Mutational analysis of a nanobody modelled against a cupin domain protein

The target was the (S)-ureidoglycine aminohydrolase cupin domain-containing protein from Prochlorococcus, or possibly one domain of it.

Target sequence: MKVLISSPCSASVIIQYGIKSWPIWECEPSKFQWNYPDKEICLIIEGQAKINTQNGDIYVIKAGDLVEFPAGLNCEWEVTKTIKKHYRLGS

Starting nanobody, numbered sequentially along the chain: EVQLAESGGGLVEPGGSLRLSCAASGRTSGIQVMGWGRQAPGKQRELVATINTGGYTSYVDSVKGRFTISRDNAKNTVYLQMNSLKPEDTAVYYCNAKVIDSDGNMRQSWGQGTQVTVSS

Folding the sequences together gives this model.
């Protein structure tokens, strides 16, 4: 089970997916455990976080990244710089 | 919307203990994570302890080993057991919930806060 990262996300993908119409979420520096019952696709607009998955994989995500969290993922978010992201849950 | 009600704050001597409670009400079915933040005078609010629906916890280093977060799912209530309290722990403590609402939007809710004062 893998987190998929396109770094940076291309402008054509942003337009193709209609990402600018997706809702925005913000989160201050913090640590929390998150479960993904459904897939999330998100474009990181601002900030940085470390994602530590249940199988021990570590991902660093930052402004400009398109990130896909697969359904069934359990991870710890460590937000190191305030995150702002467009996101879409499910398909 | 989720409403959060904190209780259990008070005045305690250094080395003492307090137990905070936070009851969640309203649309609680979407809650993914609950936690405790604190804000000392002149400082930014920081989330110090969290627990998710699976019972997994995270803590900031300054409280690790001294604070324990726990959850009673039947009551939609989280607790913060604060041991070995220090003057630096003096703050207003706020309950936090990270929620996915019925429209699928991610939201955060904060409670009104409860004062914890650690002073001799």
């Amino acid at each position: 089970m893998k987190v998929l990262i396109s770094s940076p996300c291309s402008a054509s993908v942003i337009i193709q997916y209609g990402i600018k119409s997706w809702p925005i979420w913000e989160c201050e520096p913090s640590k929390f455990q998150w479960n993904y019952p459904d897939k999330e696709i998100c474009l990181i607009i601002e900030g940085q976080a470390k994602i530590n998955t249940q199988n021990g994989d570590i991902y660093v995500i930052k402004a400009g990244d398109l990130v896909e969290f697969p359904a069934g993922l359990n991870c710890e978010w460590e937000v190191t710089k305030t995150i702002k992201k467009h996101y879409r849950l499910g398909s | 919307e989720v409403q959060l009600a904190e209780s259990g704050g008070g005045l305690v001597e250094p080395g003492g203990s307090l137990r905070l409670s936070c009851a969640a009400s309203g649309r609680t079915s979407g809650i993914q994570v609950m936690g405790w933040g604190r804000q000392a005078p002149g400082k930014q609010r920081e989330l110090v302890a969290t627990i998710n629906t699976g019972g997994y916890t995270s803590y900031v280093d300054s409280v690790k080993g001294r604070f324990t977060i726990s959850r009673d799912n039947a009551k939609n209530t989280v607790y913060l057991q604060m041991n070995s309290l220090k003057p630096e722990d003096t703050a207003v403590y706020y309950c936090n919930a990270k929620v996915i609402d019925s429209d699928g939007n991610m939201r955060q809710s904060w409670g009104q806060g409860t004062q914890v004062t650690v002073s001799s």

All structures and outcomes described here were computed predictions, and no affinity was measured.

The first variant combined N52->H in CDR2 with M106->L in CDR3, which greatly weakened predicted binding relative to the starting design, the initial template. N52 had rested against target Q33, while M106 had contacted target W25, W34, Y87 and L89 and formed a backbone hydrogen bond to Y87. The variant could not be placed reliably on the target, and the two mutations could not be judged separately.

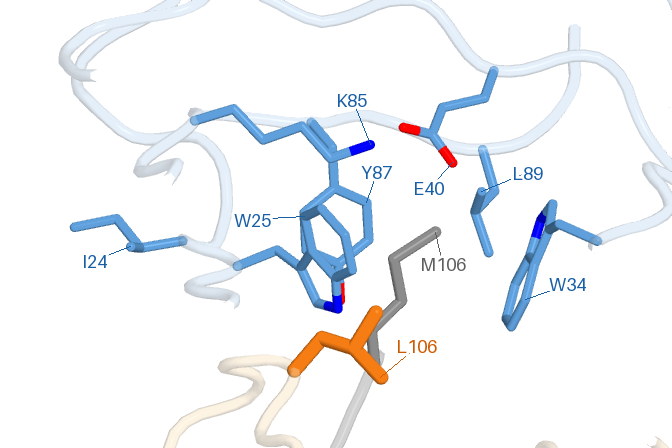
M106->L beside target W25, W34, Y87 and L89, with the old side chain in gray, the new one in orange and target residues in blue. The close-ups each come from a single predicted structure, whose polar contacts are dashed; the text counts only contacts that most of the models share.

Y56->I in CDR2 was tested with K98->T in CDR3, and predicted affinity fell sharply. Y56 had lain against target Q33, and K98 against target W25, F32 and W34. Threonine may have been too short to reach these rings, but the complex was too uncertain to assign a cause.

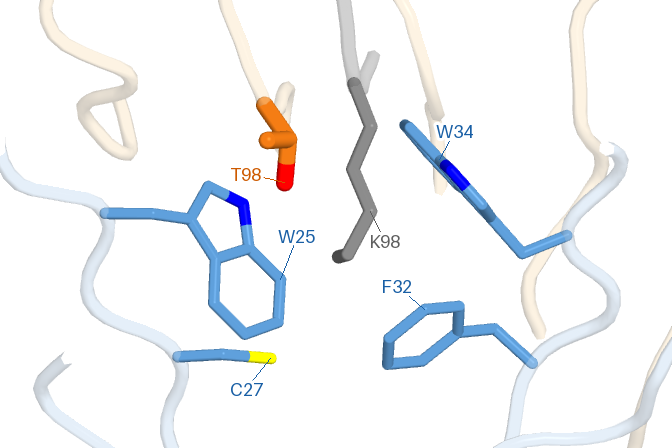
K98->T with target W25, F32 and W34.

Against the template, Q32->S in CDR1 with Y59->E in CDR2 lost on predicted binding. Nanobody Q32 had leaned on target W34, whereas Y59 only grazed target K31. No dependable binding mode emerged, so any benefit from placing a carboxylate near that lysine went unseen.

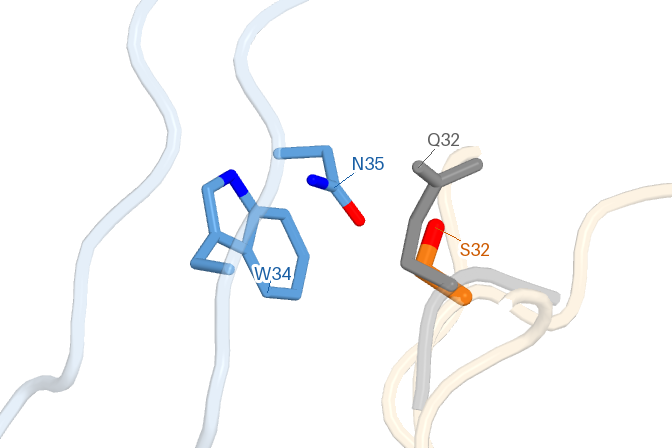
Q32->S with target W34 and N35.

With K98->Y and Q108->E, both in CDR3, modelled binding was much worse. Q108 had hydrogen-bonded to the backbone of target E26. A glutamate there could be repelled by the acidic target residue, and a rigid tyrosine at 98 could crowd the target's rings. Neither explanation could be checked without a well-defined complex.

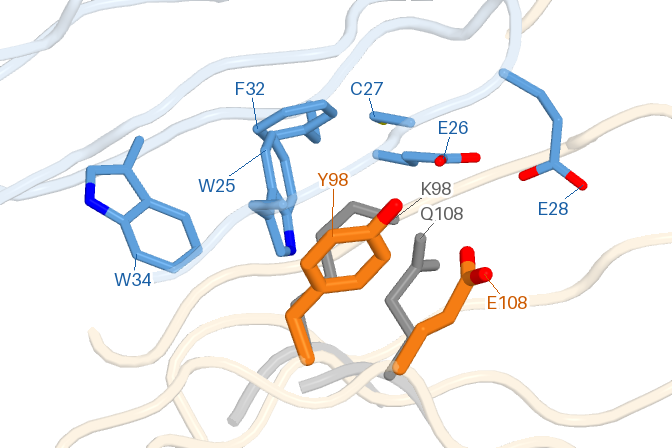
K98->Y and Q108->E overlaid on the earlier design's pose, with target W25, E26, F32 and W34.

Given V33->I in CDR1, affinity was expected to decrease. Nanobody V33 had sat against target F32 and W34. Isoleucine adds just one methylene group, yet the nanobody's placement became uncertain, suggesting little spare room.

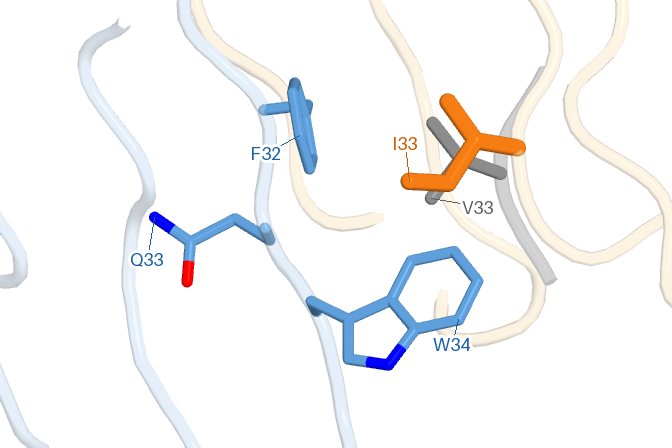
V33->I with target F32, Q33 and W34.

For M106->V alone, the prediction was a steep decline from the template, and no clear binding mode was found. A short, branched valine presumably could not reach across target W25, W34, Y87 and L89 as the flexible methionine had. The same reasoning could apply to the leucine tried earlier.

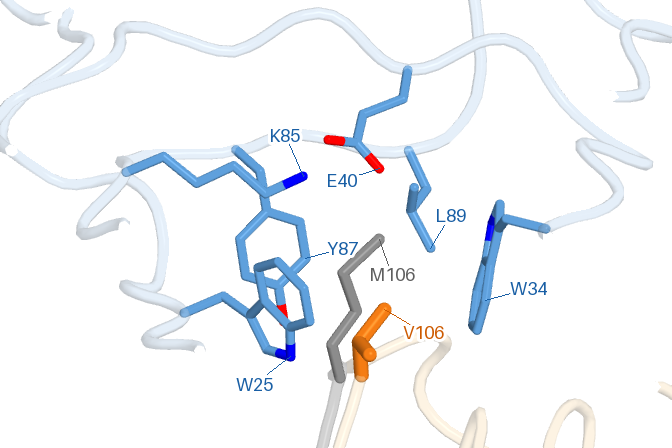
M106->V with target W25, W34, Y87 and L89.

The next variant carried K98->M alone, which greatly strengthened predicted binding. Methionine kept the contacts with target F32 and W34 but gave up W25, and nanobody D61 gained a salt bridge to target K31. Methionine resembles lysine in reach and flexibility, unlike threonine or tyrosine, and probably spared the cost of partly burying a charge. This variant became the template.

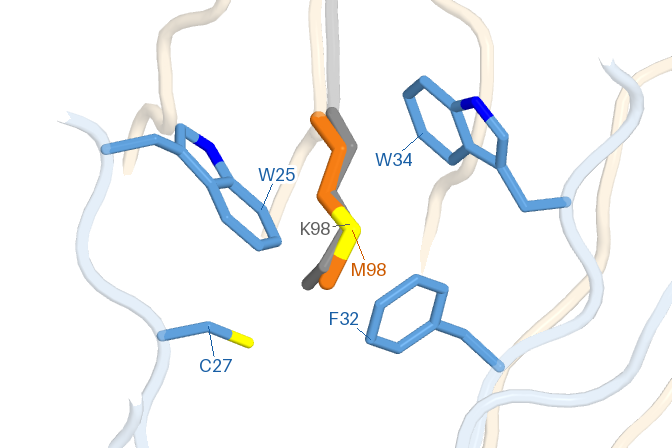
K98->M with target W25, F32 and W34.

G104->W and N105->Y were introduced together in CDR3, and predicted affinity improved. G104 had only brushed target Y87 and L89, and N105 target P23 and Y87. Now W104 lay against target P37, D38 and L89, Y105 rested on P23, and nanobody I100 also reached P37. Aromatic rings pack well against proline, so the pair plausibly extended the nonpolar interface. Both mutations were carried into the template.

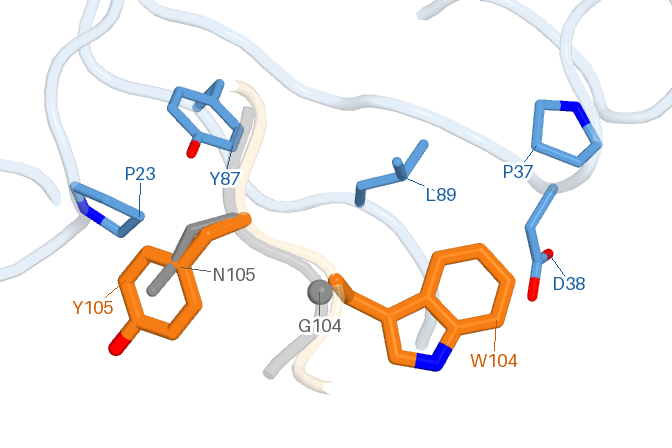
G104->W and N105->Y with target P23, P37, D38, Y87 and L89.

Compared with this template, V33->M lost heavily on predicted binding. Valine had been touching target W34, and with methionine the complex was poorly defined. As with isoleucine, the larger side chain may not have fitted.

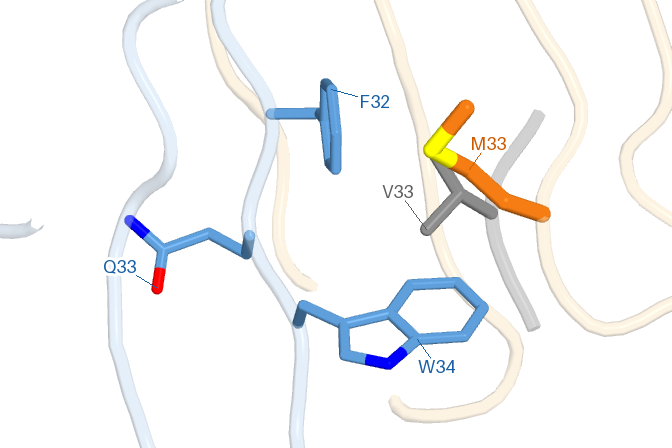
V33->M with target F32, Q33 and W34.

Under V33->L, computed binding was far weaker. Leucine touched target F32 as well as W34, and nanobody M98 and M106 gained contacts with target W25 and L89, respectively. However, nanobody N52 lost its packing against target Q33. The extra bulk may have displaced CDR2, although the contacts alone did not account for so large a drop.

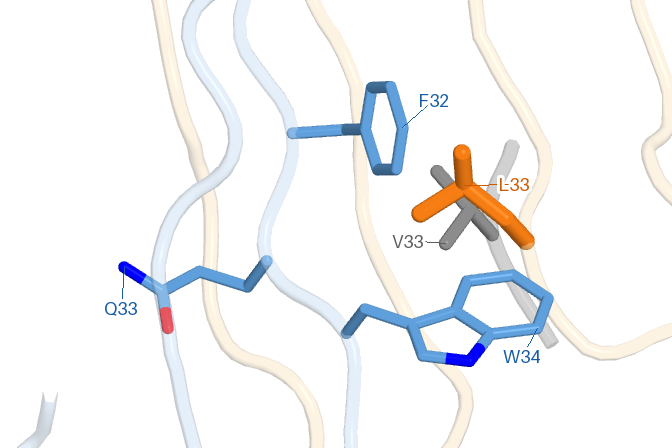
V33->L with target F32, Q33 and W34.

With Y56->L in CDR2, affinity was predicted to increase. Both side chains lay against target Q33, so the contacts offered no clear explanation. A compact aliphatic group may simply have fitted the glutamine better than a ring did. L56 was added to the template.

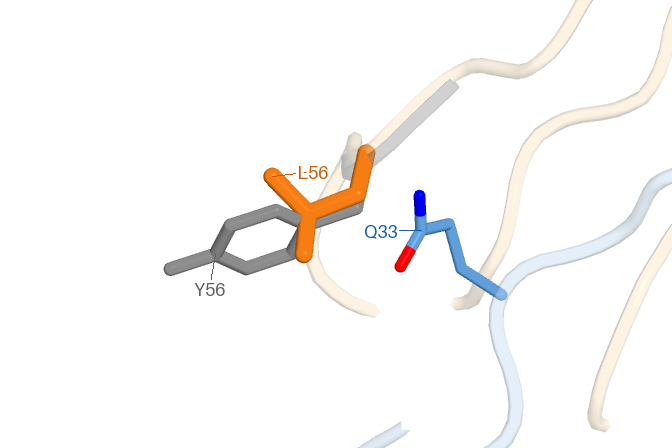
Y56->L with target Q33.

The prediction for Y105->E was no real departure from the template. The contact with target P23 disappeared, and glutamate merely skimmed target Y87. The ring at 105 therefore seemed dispensable, hinting that W104 mattered more in the earlier pair, although that mutation was never tested alone. The template kept Y105.

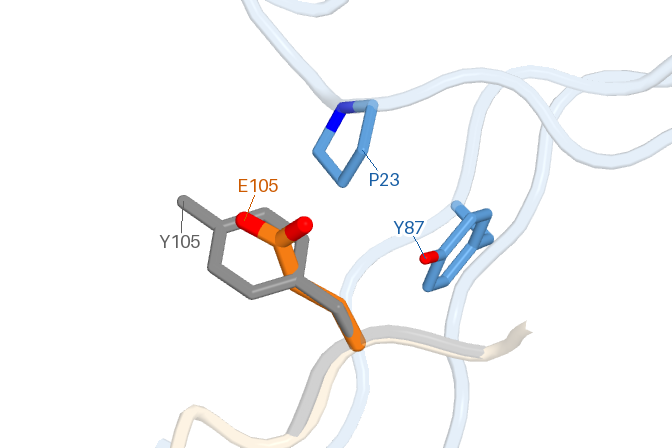
Y105->E with target P23 and Y87.

Another variant carried T50->L in CDR2, which severely weakened predicted binding and left the nanobody's position unresolved. T50 had hydrogen-bonded to the backbone of target K31 while packing against target F32. Leucine is larger and has no hydroxyl, so it probably forfeited that bond and crowded the target strand.

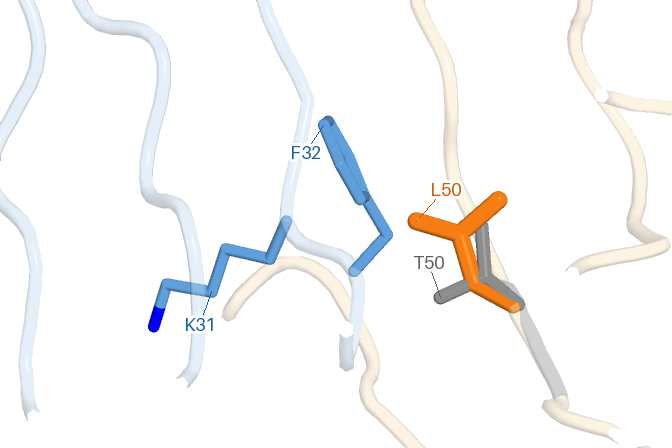
T50->L overlaid on the earlier design's pose, with target K31 and F32.

T57->D was tested in CDR2, and predicted affinity was essentially maintained. Both residues made only marginal contact with target Q33, consistent with a peripheral site that could accept a charge. The mutation was not retained.

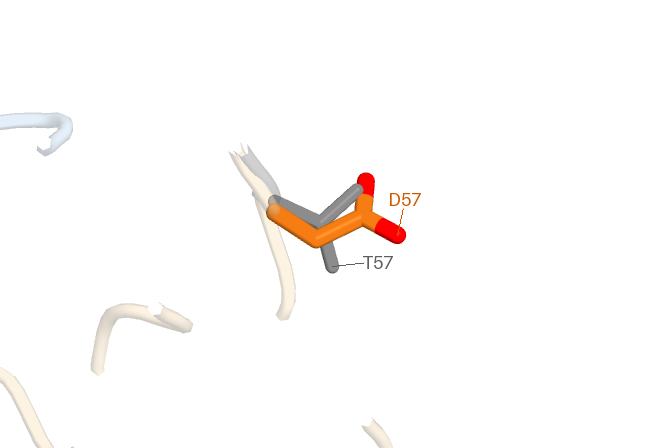
T57->D, with no target residue close enough to be drawn.

Set against the template, L56->H lost on predicted binding. Histidine still contacted target Q33, as tyrosine and leucine had. Both polar rings thus fared worse than leucine, suggesting a preference that the contacts themselves did not reveal.

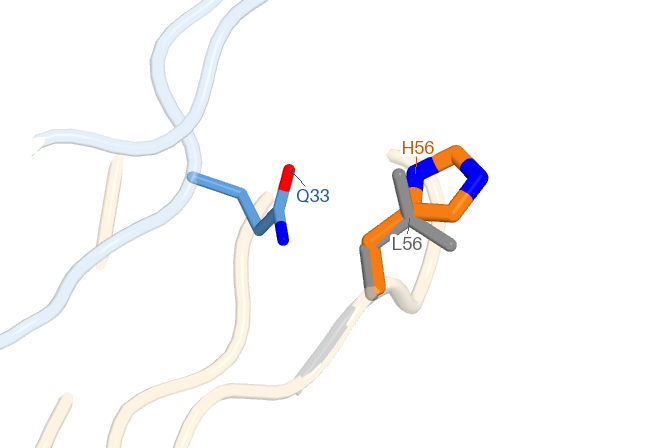
L56->H with target Q33.

With V33->E in CDR1 and Q108->I in CDR3, modelled binding was much poorer, and no trustworthy complex was obtained. Glutamate put a charge where valine had met target W34, and isoleucine had no side-chain group able to hydrogen-bond to the backbone of target E26. Either change could have been responsible.

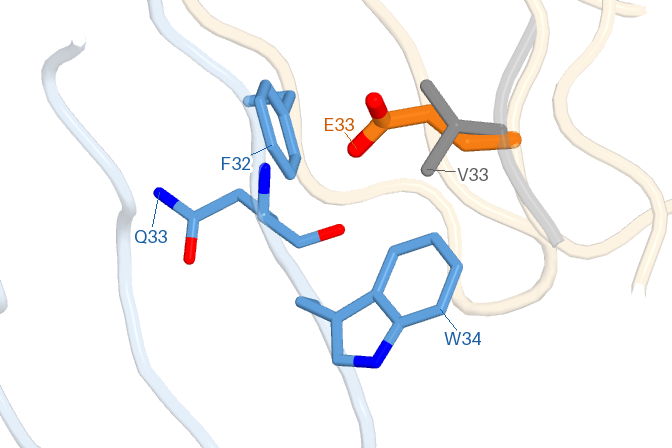
V33->E overlaid on the earlier design's pose, with target F32, Q33 and W34.

Given N52->R in CDR2 and Y105->S in CDR3, affinity was expected to drop steeply. In the template, N52 contacted target Q33 and hydrogen-bonded to N35, while Y105 lay on target P23. The variant's binding mode was indeterminate. Since position 105 had tolerated glutamate, the bulky arginine was the likelier cause, but it was not tested separately.

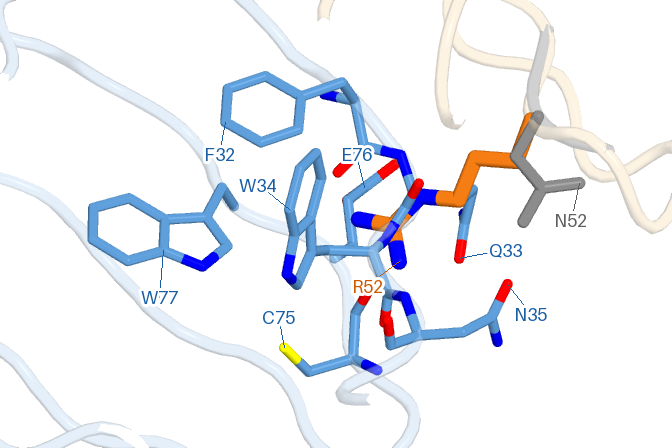
N52->R overlaid on the earlier design's pose, with target Q33, W34, N35 and E76.

The best design overall carried Y56->L, K98->M, G104->W and N105->Y. It was predicted to bind far better than the starting nanobody, and its interface was modelled with confidence.

Final sequence: EVQLAESGGGLVEPGGSLRLSCAASGRTSGIQVMGWGRQAPGKQRELVATINTGGLTSYVDSVKGRFTISRDNAKNTVYLQMNSLKPEDTAVYYCNAMVIDSDWYMRQSWGQGTQVTVSS

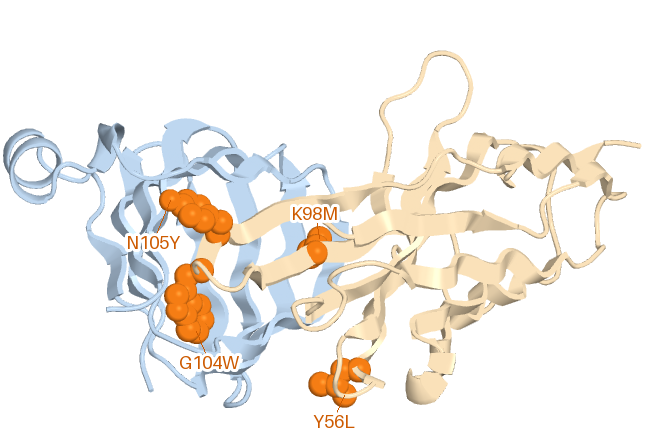
The final complex, with the target in pale blue, the nanobody in pale orange and side chains that differ from the start as orange spheres.

Taken together, the predictions favored uncharged, closely fitting side chains against the target's aromatic strand residues W25, F32, W34 and Y87. Flexible methionines suited nanobody positions 98 and 106, and valine was preferred at 33, beside target W34. At the edge of this patch, nanobody I100 and the large W104 covered target P37 and L89. Leucine was the favored residue at 56, against target Q33, whereas 57 and 105 each tolerated an acidic side chain.

Polar contacts surrounded this core in the final model. Nanobody T50 and Q108 hydrogen-bonded to the backbone of target K31 and E26, respectively, N52 to target N35, and S58 to target Q33 and E76. In the framework, R45 paired with target E28, Q44 bonded to T82, and L47 made a backbone bond to P29, although neither these three nor S58 was varied. The predictions favored keeping the small hydroxyl side chain at 50 and, less certainly, the amides at 52 and 108. They disfavored anything larger than valine at 33, a charged lysine at 98, polar rings at 56 and short, branched side chains at 106.